# Shaping a minibinder around an asparagine loop

An asparagine on a surface loop of the target is approached by four residues of the starting binder, two of which hydrogen-bond to it through their backbones. The target is an Immunity protein 40 domain-containing protein from Enterobacterales, and its partner is an 84-residue minibinder.

Target sequence: MVNIMINKILELYARCGKSLLDNGLNDAVLPMSAANEILDLFTEANWTVLGGDVYQYENNEMRNFYADWYCNLTASGESCDYAREHLGKLRGDNIYVSFTIKN

Starting binder: MIILILMALSDLERTGDGEVRREFDYPADGERRRVTVTFTLDDRDRVTVTVADHTFTYDADTVDLEDIAANIQGALRELAAAGR

Predicted structure:
């Protein structure tokens, strides 16, 4: 499982990701500017995006943006397109996204 | 959780230290608690994941990240239920 094929996903999270552990959540987030790139990588990896949560980073704090979604689609590419469409409707500065993944 | 597990496994392989520790949160008795989850890699390419008194062992070549996540979540759920 952990191999060079998944290395691009890890590099993106290392480059621009943030941990949610200070928010009490066992997860990581990416900025909205990285959403298309990570969703393309999830599609290449054949990972399904079951949904996600959206946050806004303000005053050194990650705050809920109340724009979560869930997806019942099982095909990786369809689920990633659904996420892309949802995220594309959002407007705001310093928006971050956590993805719920099924690999 | 899948991404955090992947990061830990990548660090385990990259550093060669044989052990990586990560903190995970769980709710217990109306509060948020933190436990160390330990990932180890031995000379036979086996990954061991330890959460409190729970230990899960996998072949690094065939392991499914969902299986690791499910086992960690299960161990966290048991800690929460026990109020530990």
């Amino acid at each position: 499982m952990v191999n060079i094929m998944i290395n691009k996903i890890l590099e993106l999270y290392a480059r621009c990701g943030k941990s949610l552990l200070d928010n009490g959540l066992n997860d990581a987030v990416l900025p909205m500017s990285a959403a298309n790139e990570i969703l393309d990588l999830f599609t290449e990896a054949n990972w399904t995006v079951l949904g996600g949560d959206v946050y806004q980073y303000e005053n050194n704090e990650m705050r809920n943006f109340y724009a979560d979604w869930y997806c019942n689609l099982t095909a990786s590419g369809e689920s990633c397109d659904y996420a892309r469409e949802h995220l594309g409707k959002l407007r705001g500065d310093n928006i971050y996204v956590s993805f719920t993944i099924k690999n | 959780m899948i991404i955090l597990i992947l990061m830990a496994l990548s660090d385990l392989e990259r550093t060669g230290d044989g052990e990586v520790r990560r903190e995970f949160d769980y709710p217990a008795d109306g509060e948020r608690r933190r436990v160390t989850v330990t990932f180890t890699l031995d000379d036979r390419d086996r990954v061991t994941v330890t959460v409190a008194d729970h230990t899960f062992t996998y072949d690094a070549d065939t392991v499914d990240l969902e299986d690791i996540a499910a086992n960690i979540q299960g161990a966290l759920r048991e800690l929460a239920a026990a109020g530990r």

All structures and effects described here are computed predictions, plausible but untested by experiment. Each candidate makes replacements in the best binder so far, called the reference, and is judged against it.

## The target's C-terminus and Tyr13

My guess from the prediction is that glutamate 66 to asparagine strengthens binding. Glu66, in the binder's second helix, rests against the target's Lys102 and Asn103 and hydrogen-bonds to the Asn103 backbone. Asn66 still touches Lys102 and bonds to Asn103, while binder Leu6 and Leu65 gain contacts with target Trp47 and Asn103, respectively. A neutral amide may suit the negatively charged chain end better than an acid does. Asn66 joins the reference.

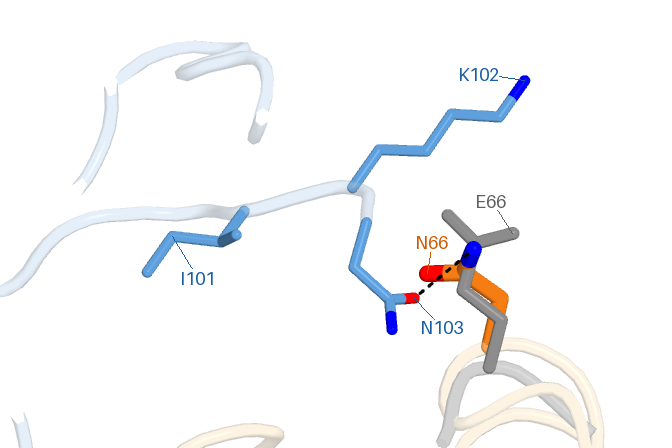
Glutamate 66 (gray, old) to asparagine (orange, new), with the target's Ile101, Lys102 and Asn103 in blue. Here and below, any dashes link polar atoms that lie close in one sampled model; the description keeps to bonds found in a majority of the models.

Isoleucine 3 to tyrosine is likely to be very detrimental to binding. Ile3, in the binder's first helix, lies against target Tyr13 and Ile101. Tyr3 cannot be placed reliably, so there are no new contacts to interpret, though its ring may be too bulky. Ile3 stays.

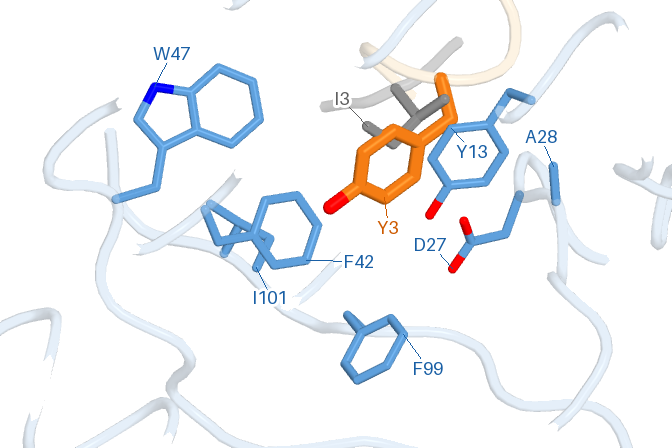
Isoleucine 3 to tyrosine, among target residues including Tyr13, Trp47 and Ile101.

The candidate with isoleucine 3 to leucine is a far weaker predicted hit than the reference. Its placement is also uncertain. Leucine matches isoleucine in size and is similarly hydrophobic but branches farther from the backbone, which suggests that shape matters here. Ile3 is again retained.

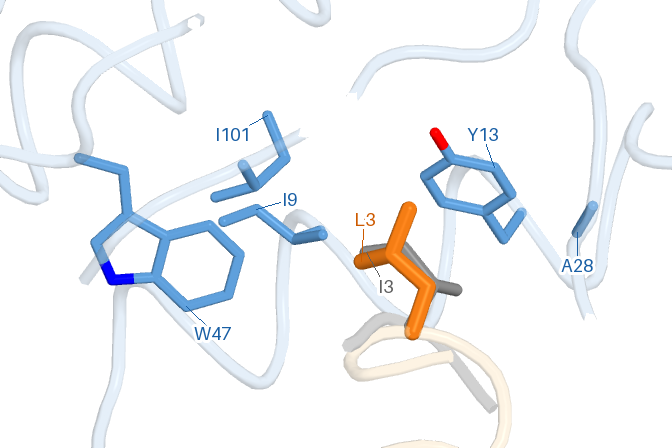
Isoleucine 3 to leucine, near the target's Ile9, Tyr13, Trp47 and Ile101.

## The strands beside the target's Gly24

On this prediction, aspartate 25 to glutamate would make binding no different. Both residues, on the binder's first strand, touch target Gly24 and hydrogen-bond through the backbone to Asn26, the loop asparagine. Glutamate also reaches target Leu21, and binder Arg32 and Arg34 engage target Asp22, but binder Asn66 loses target Lys102. The exchange brings no net gain, and the reference stands.

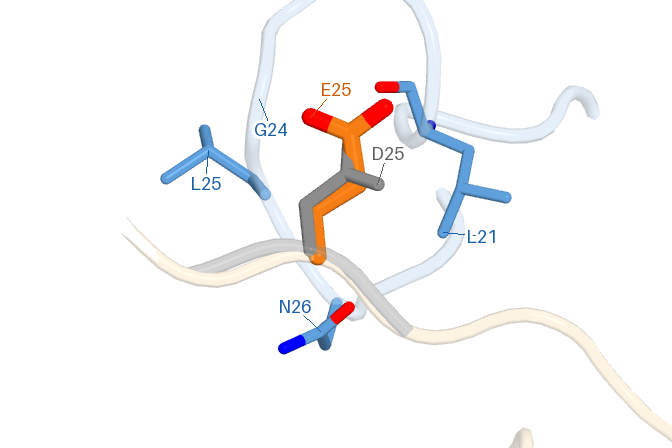
Aspartate 25 to glutamate, beside the target's Leu21, Gly24 and Asn26.

I expect glutamate 23 to phenylalanine to leave binding unchanged. Either side chain on the first strand only grazes target Leu21, which may explain why such different chemistry matters so little. Binder Glu13 picks up target Met1, but the replacement is not kept.

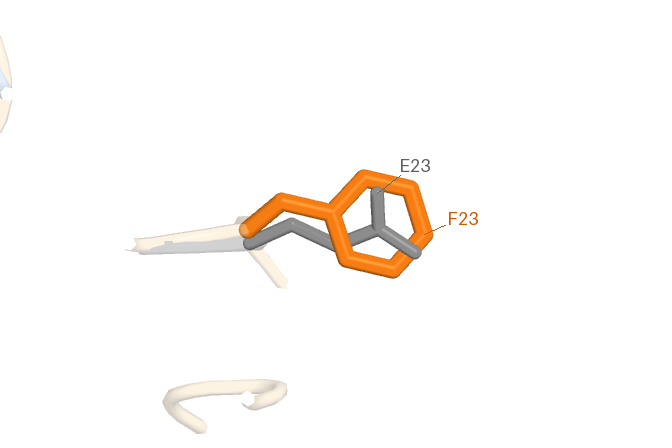
Glutamate 23 to phenylalanine, with no target residue close enough to draw.

Aspartate 25 to alanine is likely to benefit binding greatly. Ala25 preserves the contact with target Gly24 and the backbone bond to Asn26. On the binder's second strand, Arg32 now bonds to the target's Asp22 backbone and touches its Asn23, while Arg34 meets target Leu21. A backbone bond needs no polar side chain, and a small, uncharged methyl group plausibly lets the strands settle against the target. This candidate becomes the reference.

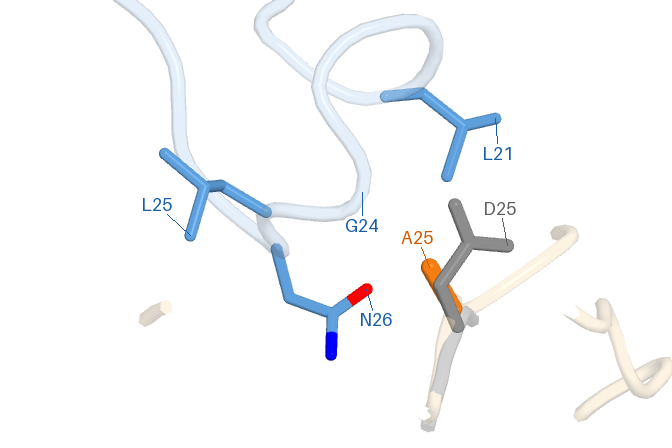
Aspartate 25 to alanine, beside the target's Leu21, Gly24 and Asn26.

With arginine 32 to isoleucine, the binder is a comparable predicted hit. It trades the backbone bond to target Asp22 and the Asn23 contact for nonpolar packing against Gly24. Arginine therefore seems dispensable here, although the reference remains as it is.

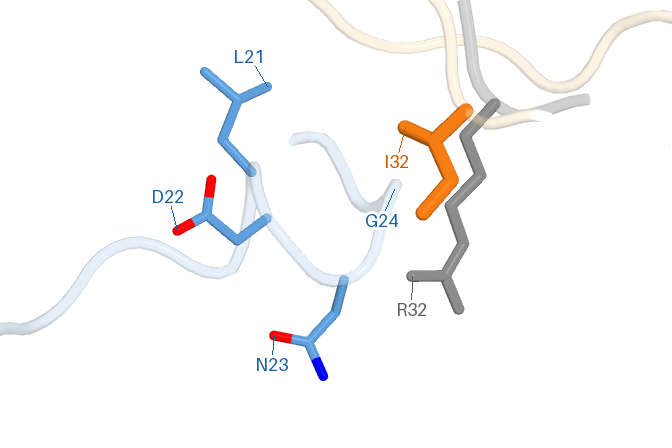
Arginine 32 to isoleucine, with the target's Leu21 through Gly24.

## Around the target's Asn26 and N-terminus

On this prediction, methionine 1 to threonine would make binding weaker. Both versions of the binder's first residue make backbone bonds with target Asn26 and Asp27. Threonine swaps methionine's packing against Asn26 for another hydrogen bond, and binder Ile3 loses target Ile101. The long side chain's packing appears to be worth more than the added bond, and methionine stays.

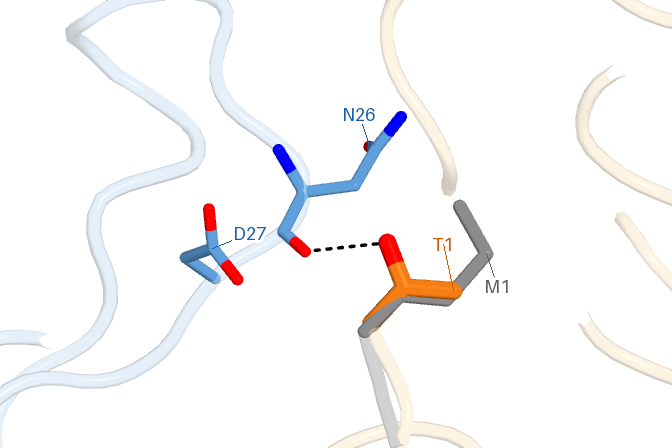
Methionine 1 to threonine, next to the target's Asn26 and Asp27.

My guess from the model is that leucine 4 to asparagine, alanine 25 to glutamine and arginine 32 to serine together weaken binding sharply. In the first helix, Asn4 still touches target Asp27 but exchanges leucine's packing against Asn26 for a bond to its backbone. Binder Gln25 adds contacts with target Leu21 and Leu25 and a bond to the Gly24 backbone, while binder Ser32 loses target Asp22 and Asn23. Burying polar groups costs them their water, which new bonds may not repay, but no single replacement can be blamed. None is kept.

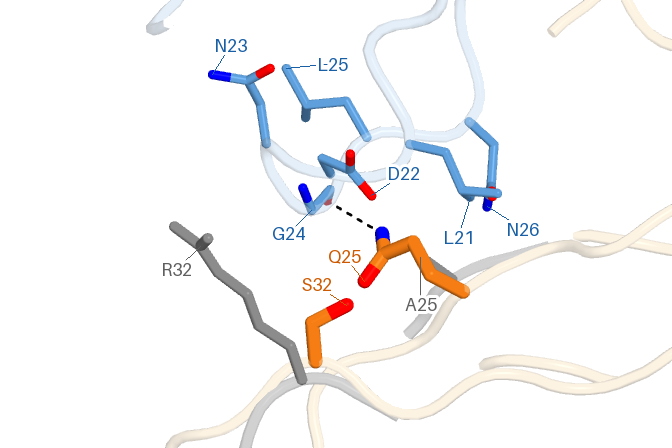
Alanine 25 to glutamine and arginine 32 to serine, along the target's Leu21 through Asn26.

Valine 63 to leucine is likely neutral for binding. Valine, in a binder loop, has no lasting partner, whereas the longer leucine reaches target Met1. Binder Glu13 gains a bond to the target's Val2 backbone and binder Ile3 loses target Ile101, changes that may offset each other. Val63 remains.

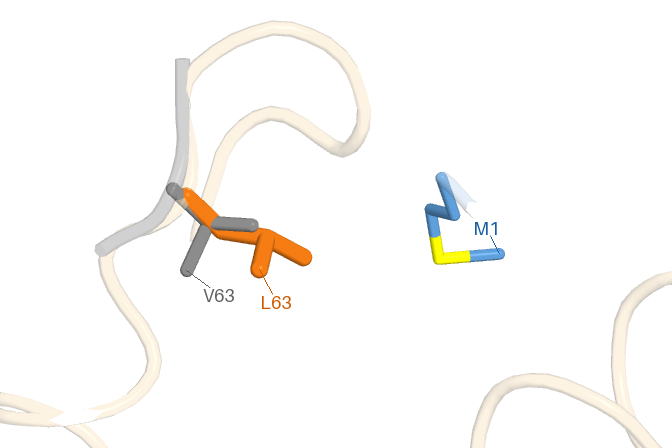
Valine 63 to leucine, near the target's Met1.

The candidate with proline 27 to arginine is predicted to match the reference. Neither residue at this first-strand position holds a contact with the target, and binder Ile3 parts from target Ile101 at no apparent cost. The reference is unchanged.

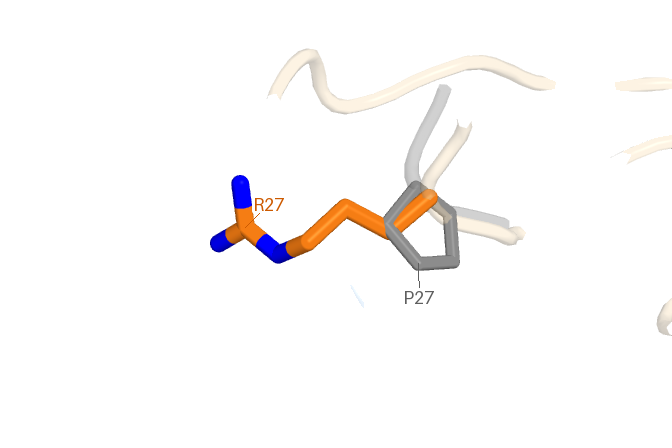
Proline 27 to arginine, with no target residue near enough to show.

On this prediction, methionine 1 to isoleucine, arginine 34 to valine and leucine 76 to glutamate would make binding far weaker. Binder Ile1 keeps the backbone bonds but stops packing against target Asn26. Val34 gives up arginine's contact with target Leu21 and salt bridge to Asp22, and binder Arg32 shifts from target Asp22 and Asn23 to Gly24. In the second helix, Glu76 bonds to target Asn26, which leucine only brushes, and binder Glu13 bonds to the target's N-terminal backbone. The losses presumably outweigh these gains, though their shares are unknown. All three are set aside.

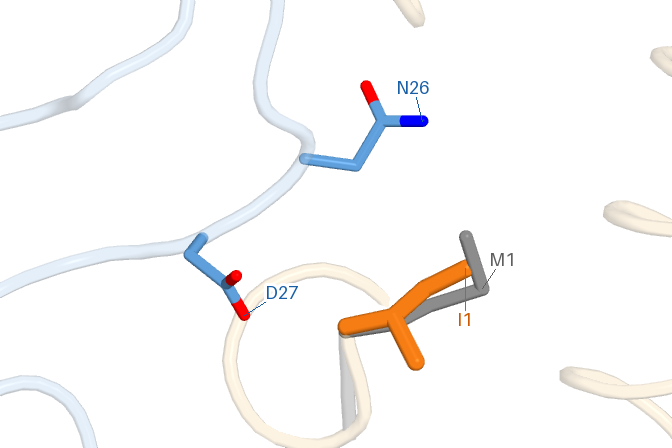
Methionine 1 to isoleucine, next to the target's Asn26 and Asp27.

## From the target's Tyr13 helix to its loop

I expect methionine 7 to glutamine to leave binding about the same. Met7, in the binder's first helix, leans on target Tyr13, while glutamine only skims Leu10 and Tyr13. That packing seems to contribute little, but the reference keeps Met7.

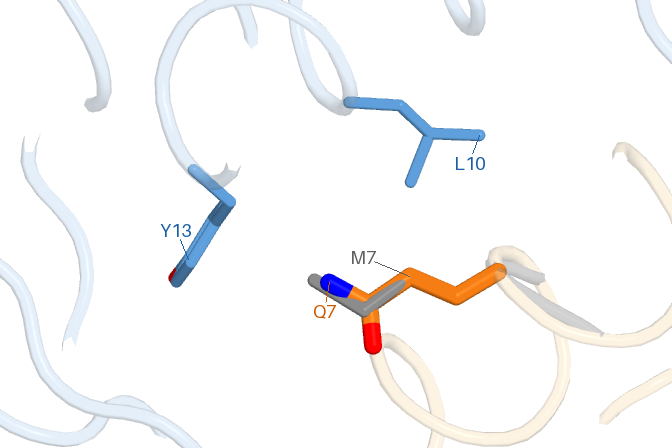
Methionine 7 to glutamine, by the target's Leu10 and Tyr13.

Together, proline 27 to arginine, arginine 32 to isoleucine and leucine 65 to valine are likely beneficial for binding. Arg27 now brushes target Asn23, and Ile32 covers target Asn23 and Gly24 without arginine's bond to Asp22. Val65, in the second helix, eases away from target Asn103. Binder Met7 gains target Ala14, binder Ala60 gains target Met1, and binder Ile3 loses target Ile101. The first two replacements are each neutral alone, so the gain could come from Val65 or from the combination. All three enter the reference.

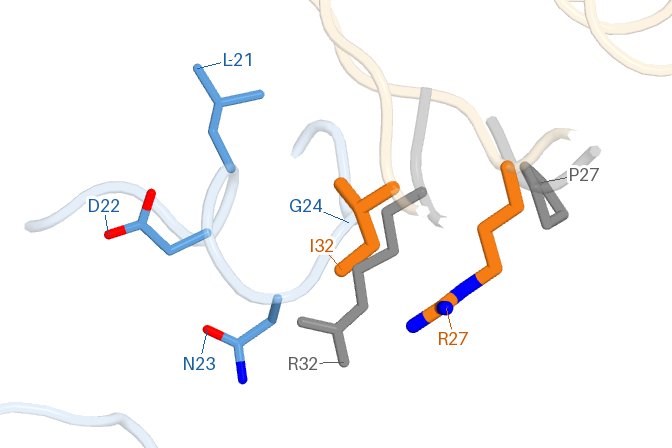
Arginine 32 to isoleucine and proline 27 to arginine, with the target's Leu21 through Gly24.

A binder with methionine 7 to tyrosine, phenylalanine 24 to valine and isoleucine 32 to valine is a weaker predicted hit. Tyr7 retains target Tyr13, touches Leu10 and bonds to the Leu10 and Ala14 backbones. Val24, on the first strand, still meets target Asn26, but Val32 loses target Asn23. Binder Ile3 also loses target Trp47, and binder Leu4 loses target Asn26 and Asp27. The first helix may be displaced, though the cause is not isolated. The reference stands.

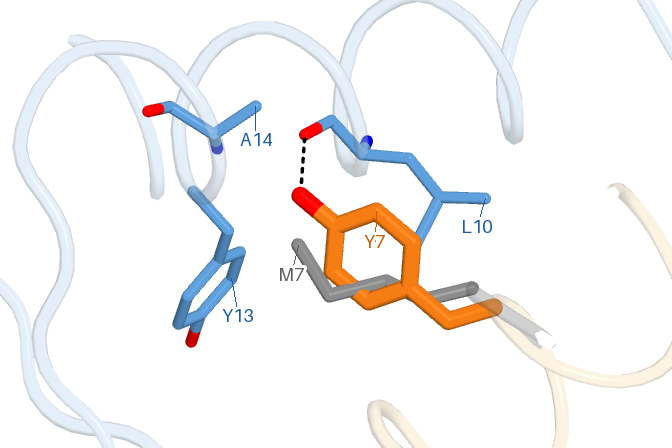
Methionine 7 to tyrosine, by the target's Leu10, Tyr13 and Ala14.

On this prediction, alanine 25 to tyrosine would make binding much weaker. Tyr25 keeps alanine's contacts and adds target Leu21, while binder Ile2 and Ile3 gain target Ile101. However, binder Arg34 loses both target Leu21 and its salt bridge to Asp22, and binder Met7 loses target Ala14. The ring probably crowds the arginine out. Ala25 stays.

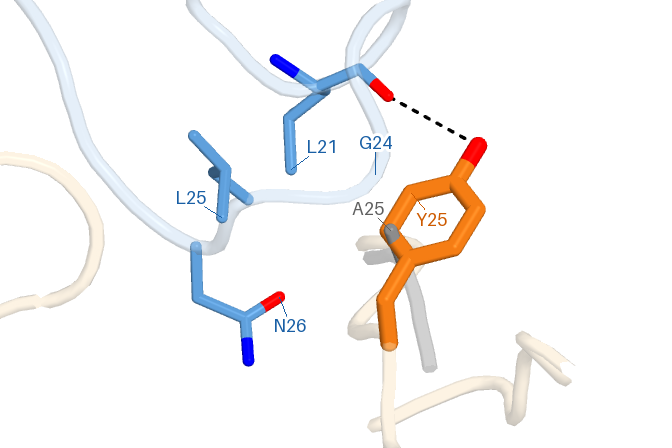
Alanine 25 to tyrosine, beside the target's Leu21, Gly24 and Asn26.

## The whole interface

The best design carries Ala25, Arg27, Ile32, Val65 and Asn66. It is predicted to bind far better than the start, and its interface is modelled with confidence.

Final binder: MIILILMALSDLERTGDGEVRREFAYRADGEIRRVTVTFTLDDRDRVTVTVADHTFTYDADTVDVNDIAANIQGALRELAAAGR

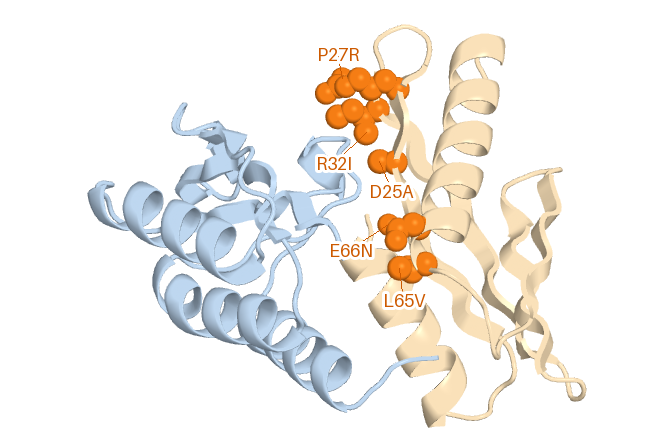
The final complex, with the target pale blue, the binder pale orange and side chains that differ from the start as orange spheres.

The predictions favor a binder that holds the target's Asn26 through backbone bonds from positions 1 and 25, with binder Met1, Leu4 and Phe24 packed around it. Position 25 does best as a small alanine, and position 3 as isoleucine against target Tyr13 and Trp47. Binder Leu6 extends that hydrophobic patch, binder Arg34 pairs with target Asp22, and a neutral amide at position 66 suits target Asn103. Binder positions 7, 23, 27, 32 and 63 each tolerate some change.

The predictions disfavor acidic or bulky residues at position 25, leucine or tyrosine at position 3, and threonine at position 1. They also caution against adding hydrogen bonds at the expense of packing around the target's loop asparagine.